Researcher: The target is a phage protein with this sequence: MDDINTVAVDLHEKRYSDFDLLRIAKAVNQDYDGLVTAYLVNAHIHSCSAVGVVFGHICPGPYQRFADGRLIRTSDIQSVTKEGRFWVINTVNSKYVIATFRRDVGRHSLREFMRIAGDRYLPTPDRLQ

The starting design is a 63-residue minibinder: NISVEFVKSFKTKEEVFSFAFSLKKQGNKEGSESLYKALKEEGKLPLARIKRMLEDIFGIKFQ

Backbone model:
């Protein structure tokens, strides 16, 4: 299951910047296609997973595994979609909304992932196809 | 209703944000206005940023 395969990368709590909080606020006031598992802050793509600081996880789990402020790495990405103003990462059992990207590499890593993955990981490519 | 004594326990904007998010998930419209009023009366946290943050979370305007 995706929740079982998602791991906390760092047990130290991370603080959210004012920008991160404002972006999360806008993200939570938007509708999505399906249930949002959590919001990710300072996110980037590493290999085939998303890495980011979690907020609002619907199942924080035992031992505060996905408590707010935890740095997590998701299971393998099944698709990436743009929903409204936010990029959305879908895994087998979970949907993550990227509230903010890691400043240096965040957006680039997602663009590179989508370029390399092609049609394998993006079941409905945008108009560029 | 949300009291000033309750909101005194919030030390950071993140704590306010997390509580507001829980109210939004519950659909607790009454709680959003009560929270803002209590924070305004308490006065310890930066109200302008808190106000905007809450307005964004709840999709409404506070006076």

Where do they meet?

Modeller: All structures and binding changes here are computed predictions, unconfirmed by measurement. The binder's second and fourth helices lie against a target helix carrying Leu21, Ala25 and Val28, with the second also reaching the target's strand residues Tyr39 and Phe55. Around this hydrophobic patch, the target presents charged and polar groups, including Arg15, Asp18, Lys26, Asn29 and Asp68.

Researcher: What does F21L do to the starting design?

Modeller: It scores below the start, which remains the incumbent. Binder Phe21, on the second helix, rests against target Val28, Tyr39, Phe55 and Gly56. With leucine, no reliable pose emerges. The smaller side chain probably cannot fill this partly aromatic pocket as a phenyl ring does.

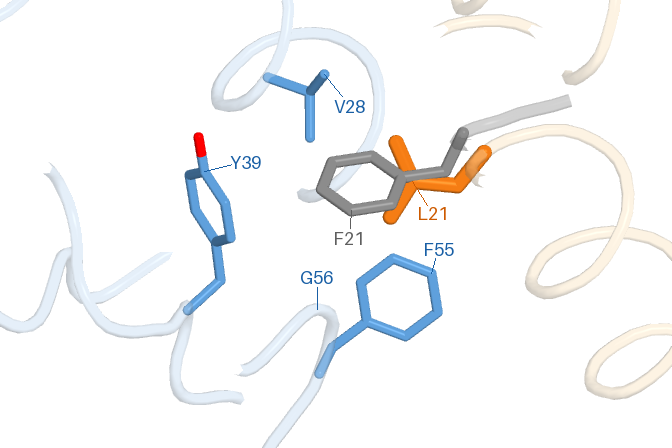
F21L, with the old side chain in gray, the new one in orange, and target Val28, Tyr39, Phe55 and Gly56 in blue. Throughout, dashed lines are the polar contacts of just the one model drawn; the description keeps to bonds found in a majority of the models.

Researcher: And E14G, F17K and R49V together?

Modeller: The candidate is predicted to bind more weakly, and its placement is uncertain. It removes the salt bridges from binder Glu14 to target Arg15 and from binder Arg49 to target Asp18. It also puts a charge where binder Phe17 meets target Leu21, Ile24, Ala25 and Phe55. Any of these could contribute.

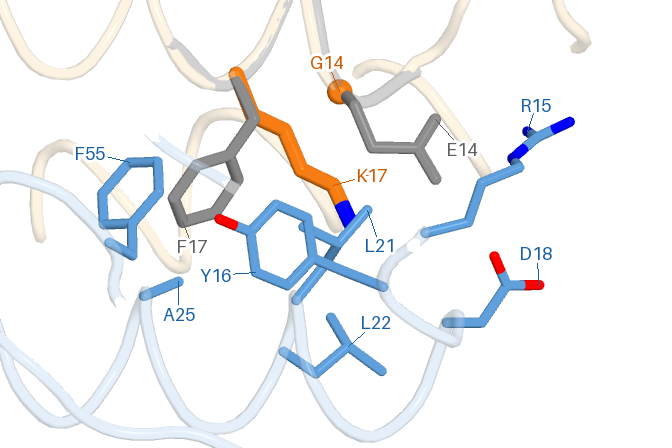
F17K and E14G laid onto the earlier pose, near target Arg15, Tyr16, Leu21 and Phe55.

Researcher: How does K25R fare?

Modeller: It scores above the start and becomes the incumbent. Binder Lys25, on the second helix, only grazes target Ile58, whereas arginine hydrogen-bonds to the backbone of target Gly56. Its longer reach and guanidinium group plausibly suit that loop, although the pose also shifts, so the bond may not be the whole explanation.

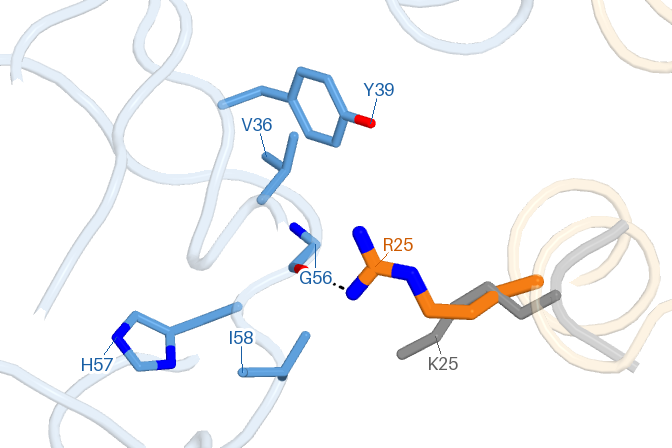
K25R beside target Gly56, His57 and Ile58.

Researcher: With Arg25 in the binder, what about F17L?

Modeller: The modelled interaction is essentially unchanged, so the incumbent stays. Leucine keeps the ring's contacts with target Leu21, Ile24 and Phe55 but loses Ala25. New packing elsewhere, including binder Arg52 against target Leu22 and binder Asp56 against target Ala25, may compensate.

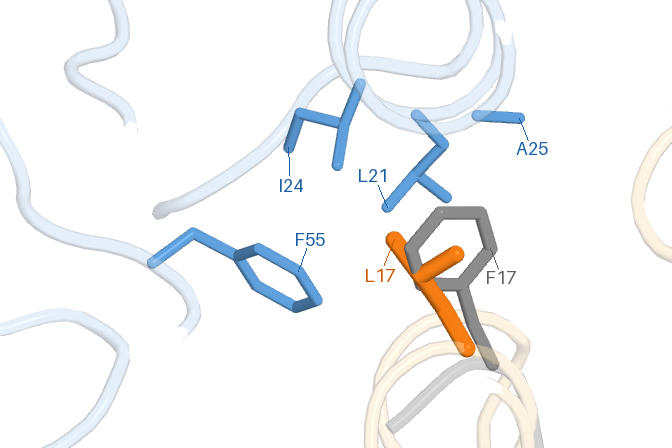
F17L among target Leu21, Ile24, Ala25 and Phe55.

Researcher: What comes of E14Q?

Modeller: It scores about level with the incumbent and is not kept. Binder Glu14 pairs with target Arg15, while the neutral glutamine lies against target Tyr16 instead. That salt bridge seems replaceable, as ion pairs competing with water often are.

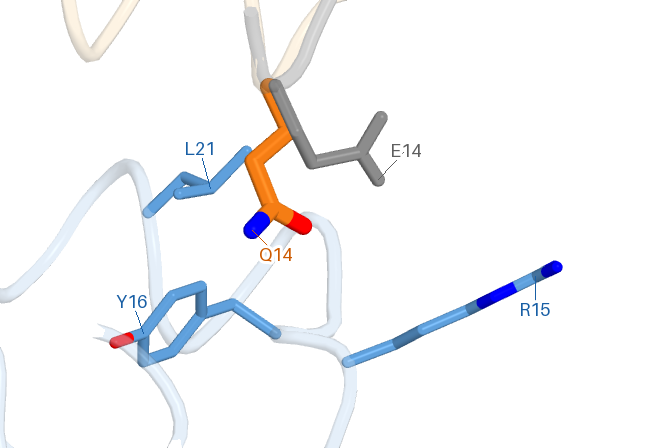
E14Q near target Arg15, Tyr16 and Leu21.

Researcher: What happens with F21H?

Modeller: Predicted binding is far weaker, and the incumbent stands. Binder Phe21 sits among target Val28, Tyr39, Phe55 and Gly56, but the histidine candidate cannot be placed with confidence. Histidine is aromatic too, yet smaller and more polar, which suggests that the pocket needs hydrophobic bulk as well as a flat shape.

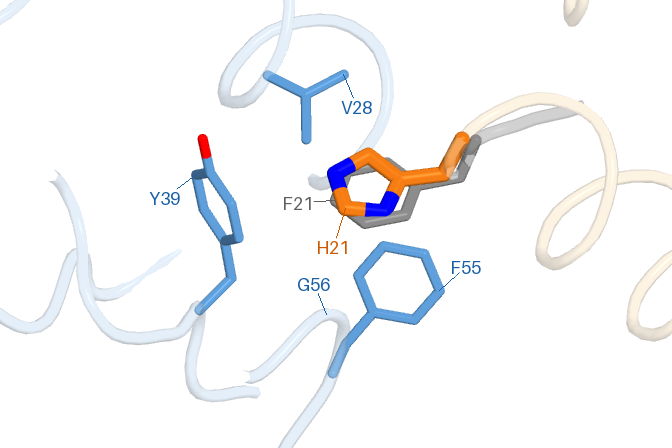
F21H among target Val28, Tyr39, Phe55 and Gly56.

Researcher: Suppose E14Q and F17L come together with M53F.

Modeller: The modelled interaction gets stronger, and all three substitutions enter the incumbent. On the binder's fourth helix, Met53 has no consistent partner, but phenylalanine reaches target Leu21 and Leu22. Binder Gln14 meets target Tyr16 and Leu21, and binder Leu17 meets target Leu21 and Phe55. Elsewhere, binder Asp56 gains target Ala25, and target Val28 exchanges binder Lys24 for Ile57. Closer enclosure of target Leu21 may explain the gain, but the credit belongs to the combination.

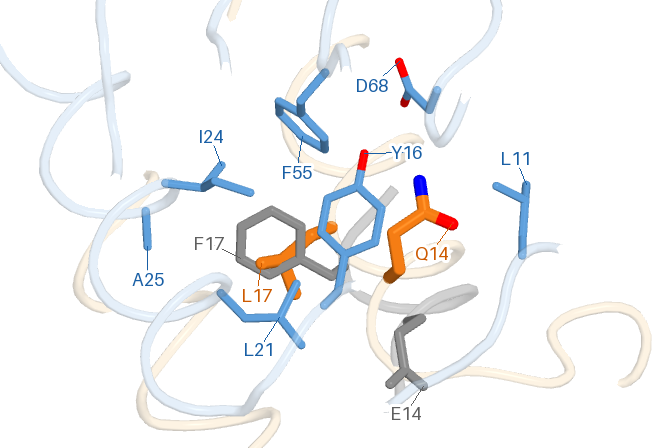
E14Q and F17L near target Tyr16, Leu21, Ile24, Ala25 and Phe55.

Researcher: What does L17F do in this setting?

Modeller: It scores far below the incumbent, so leucine stays. The restored ring touches target Leu21 and Ala25 but gives up leucine's contact with target Phe55, while binder Lys24 regains target Val28. The two side chains are about equivalent in the earlier background, so the surroundings appear to matter. Perhaps a ring at binder position 17 no longer settles well once binder Phe53 also lies against target Leu21.

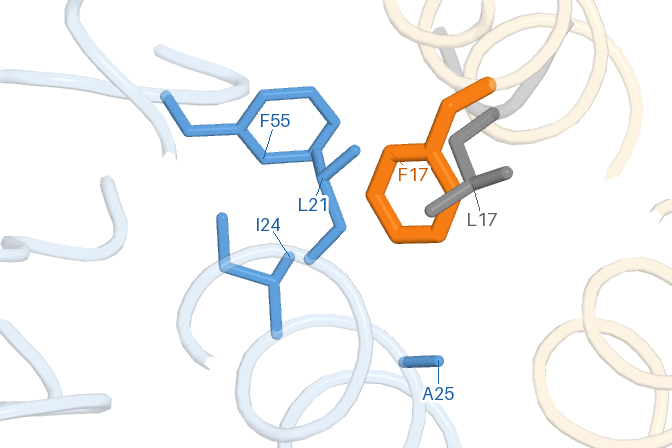
L17F beside target Leu21, Ile24, Ala25 and Phe55.

Researcher: And I57M?

Modeller: This candidate is predicted to bind much more tightly and takes over as the incumbent. On the binder's fourth helix, both isoleucine and methionine touch target Ala25 and Val28, so those contacts alone do not explain the gain. Nearby, binder Lys24 picks up target Val28 and binder Phe53 picks up target Asp18, while binder Asp56 leaves target Ala25. The flexible, unbranched methionine may let the helices seat more comfortably.

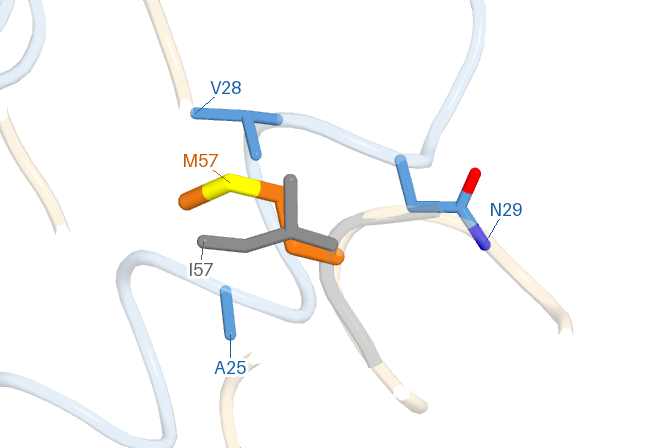
I57M next to target Ala25, Val28 and Asn29.

Researcher: How does R52V compare?

Modeller: It scores about the same and is not carried forward. Binder Arg52, on the fourth helix, leans on target Leu22, which the shorter valine only brushes. That contact seems to contribute little.

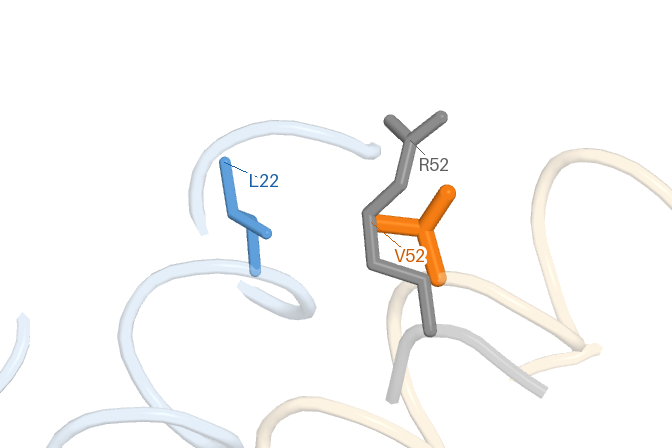
R52V beside target Leu22.

Researcher: What about K24N, M57N and G59Q?

Modeller: The modelled interaction gets much weaker, with no dependable pose, and none is kept. In the incumbent, binder Lys24 lies on target Val28 and hydrogen-bonds to target Asn29, binder Met57 covers target Ala25 and Val28, and the binder's loop residue Gly59 skims target Asn29. Short, polar asparagines would probably cover the nonpolar surface poorly, though the three effects cannot be separated.

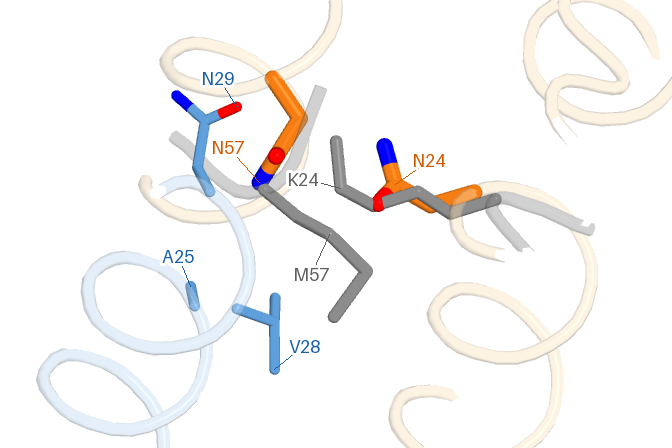
M57N and K24N laid onto the earlier pose, near target Ala25, Val28 and Asn29.

Researcher: And L17S with F53Y and M57Y?

Modeller: That candidate scores far below the incumbent, and its position on the target is unresolved. Serine removes most of the side chain with which binder Leu17 meets target Leu21 and Phe55. One tyrosine adds a hydroxyl where binder Phe53 touches target Asp18, Leu21 and Leu22, and the other puts a rigid ring where binder Met57 meets target Ala25 and Val28. Lost packing, added polarity and crowding are all possible causes.

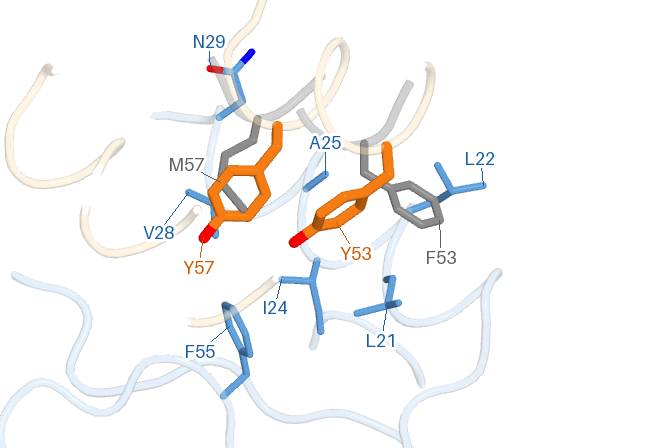
M57Y and F53Y near target Leu21, Leu22, Ala25 and Val28.

Researcher: What is the effect of K13R?

Modeller: It is predicted to bind more weakly, so lysine stays. Either residue at this spot on the binder's second helix forms a salt bridge with target Asp18. With arginine, however, binder Gln14 loses its contact with target Leu21. The larger charged group may disturb its neighbour's packing even though the ion pair survives.

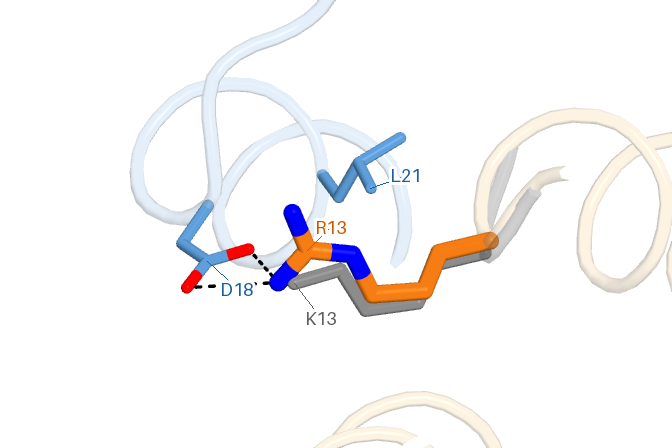
K13R near target Asp18 and Leu21.

Researcher: How about L17D?

Modeller: The modelled interaction weakens sharply, and the incumbent holds. Binder Leu17 rests on target Leu21 and Phe55, whereas aspartate yields no trustworthy pose. Burying a carboxylate against those nonpolar side chains would likely cost it its water without supplying a partner.

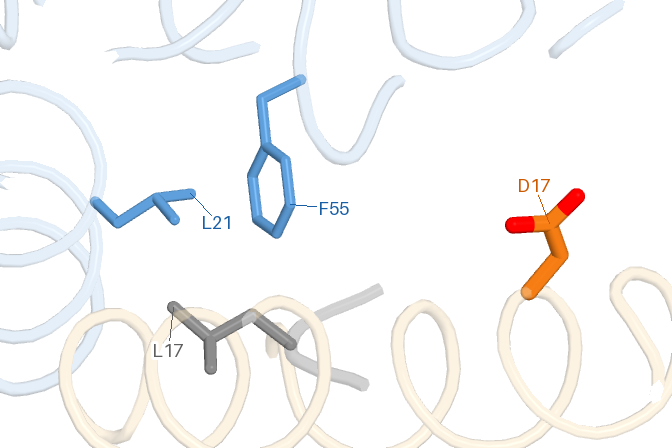
L17D laid onto the earlier pose, beside target Leu21 and Phe55.

Researcher: What do R25L, D56L and M57W do together?

Modeller: They score far below the incumbent and leave the binding geometry uncertain. Leucine cannot reproduce the hydrogen bond from binder Arg25 to the backbone of target Gly56, or the salt bridge from binder Asp56 to target Lys26. Tryptophan may also be too bulky for methionine's place against target Ala25 and Val28. No single substitution can be blamed, but added hydrophobicity alone is evidently not enough.

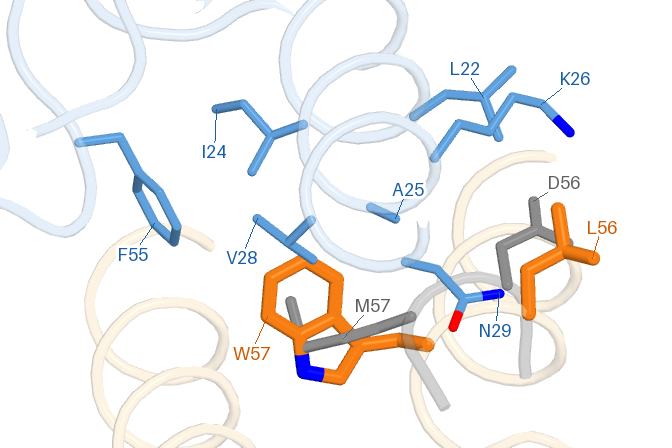
M57W and D56L laid onto the earlier pose, near target Ala25, Lys26, Val28 and Asn29.

Researcher: And F21D?

Modeller: It is predicted to bind far more weakly and is dropped. The ring that meets target Val28, Tyr39, Phe55 and Gly56 gives way to a small, charged group, and no convincing pose remains. Together with leucine and histidine, this points to a pocket that prefers a large, nonpolar ring.

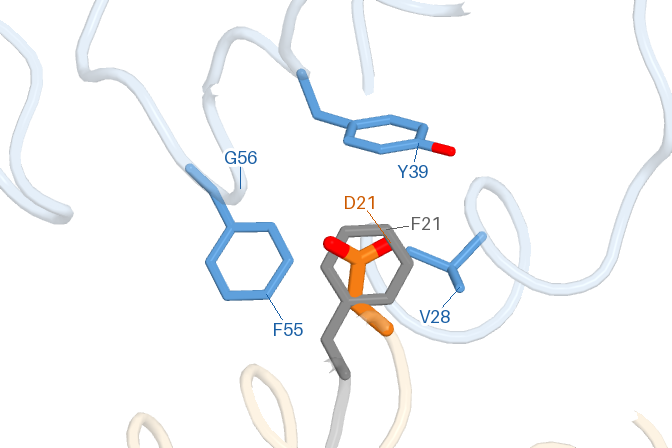
F21D among target Val28, Tyr39, Phe55 and Gly56.

Researcher: Where does Q14R land?

Modeller: Predicted binding is about unchanged, and the incumbent keeps glutamine. Arginine preserves the contacts with target Tyr16 and Leu21 and adds a salt bridge to target Asp68, while binder Arg49 stops packing against target Asp18. The changes may cancel, or the new ion pair may simply be worth little.

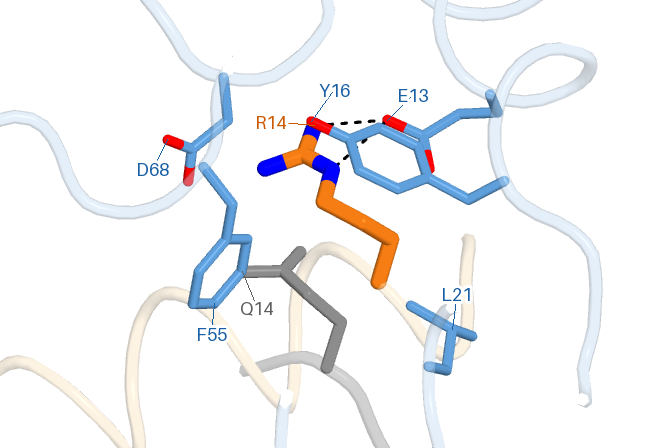
Q14R near target Tyr16, Leu21 and Asp68.

Researcher: What follows from Q14E, D56L and M57I?

Modeller: The modelled interaction gets far weaker, so none is adopted. Binder Glu14 still meets target Tyr16 and Leu21, and binder Ile57 still meets target Ala25 and Val28. Binder Leu56 touches target Ala25 but lacks aspartate's salt bridge to target Lys26 and the backbone hydrogen bond to target Asn29. Elsewhere, binder Phe53 loses target Asp18, while binder Arg25 gains a hydrogen bond to the backbone of target Val36. Undoing I57M probably costs something, and the lost polar contacts may add to it.

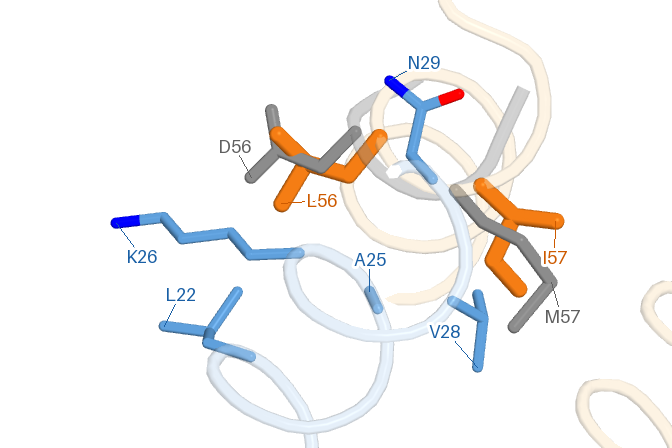
D56L and M57I beside target Ala25, Lys26, Val28 and Asn29.

Researcher: And K13V, K24A and F53L?

Modeller: The candidate scores roughly even with the incumbent, which stays. Binder Val13 trades the salt bridge with target Asp18 for packing against target Leu21. Binder Ala24 loses the hydrogen bond to target Asn29 and hardly reaches target Val28, while binder Leu53 keeps target Leu21 and Leu22 but not Asp18. Contacts also lapse from binder Gln14 to target Leu21, binder Leu17 to target Phe55, and binder Arg25 to target Gly56. The valine may offset some of this, but the contacts do not fully explain the even result.

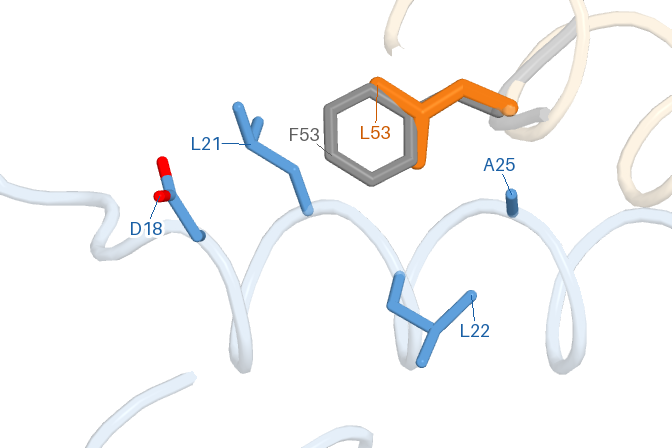
F53L near target Asp18, Leu21, Leu22 and Ala25.

Researcher: Which design is best overall?

Modeller: The one carrying E14Q, F17L, K25R, M53F and I57M. It scores far above the start, and its interface is predicted with confidence. Its sequence is: NISVEFVKSFKTKQEVLSFAFSLKRQGNKEGSESLYKALKEEGKLPLARIKRFLEDMFGIKFQ

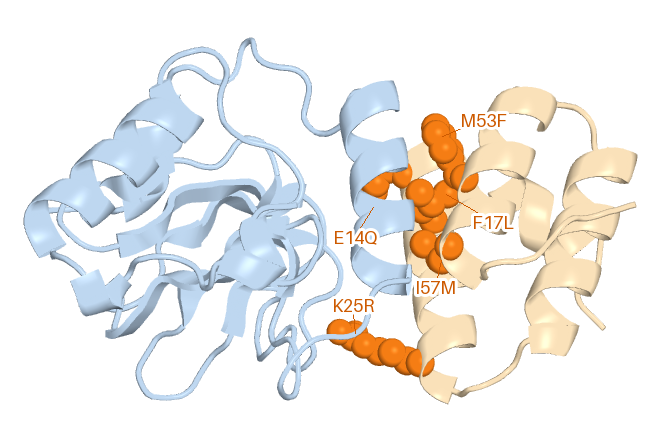
The final complex, with the target in pale blue, the binder in pale orange, and the side chains that differ from the start as orange spheres.

Researcher: What does this target want from a binder?

Modeller: The predictions favor a closely fitted hydrophobic centre. Binder position 21 wants phenylalanine against target Val28, Tyr39, Phe55 and Gly56, and binder position 57 does best with flexible methionine over target Ala25 and Val28. Binder Leu17 and Phe53 work as a pair around target Leu21, although leucine at 53 is tolerated in one combination.

Around that centre, the predictions favor binder Arg25 reaching the backbone of target Gly56, and lysine over arginine at binder position 13, facing target Asp18. The salt bridges from binder Arg49 to target Asp18 and binder Asp56 to target Lys26 seem worth keeping, though those residues are only replaced alongside other substitutions. Binder positions 14 and 52 look more permissive.

What to avoid is a smaller or polar residue at binder position 21, a charge at 17, and phenylalanine at both 17 and 53. Polar or bulky aromatic residues at binder position 57 also look unfavorable, on the weaker evidence of combined substitutions.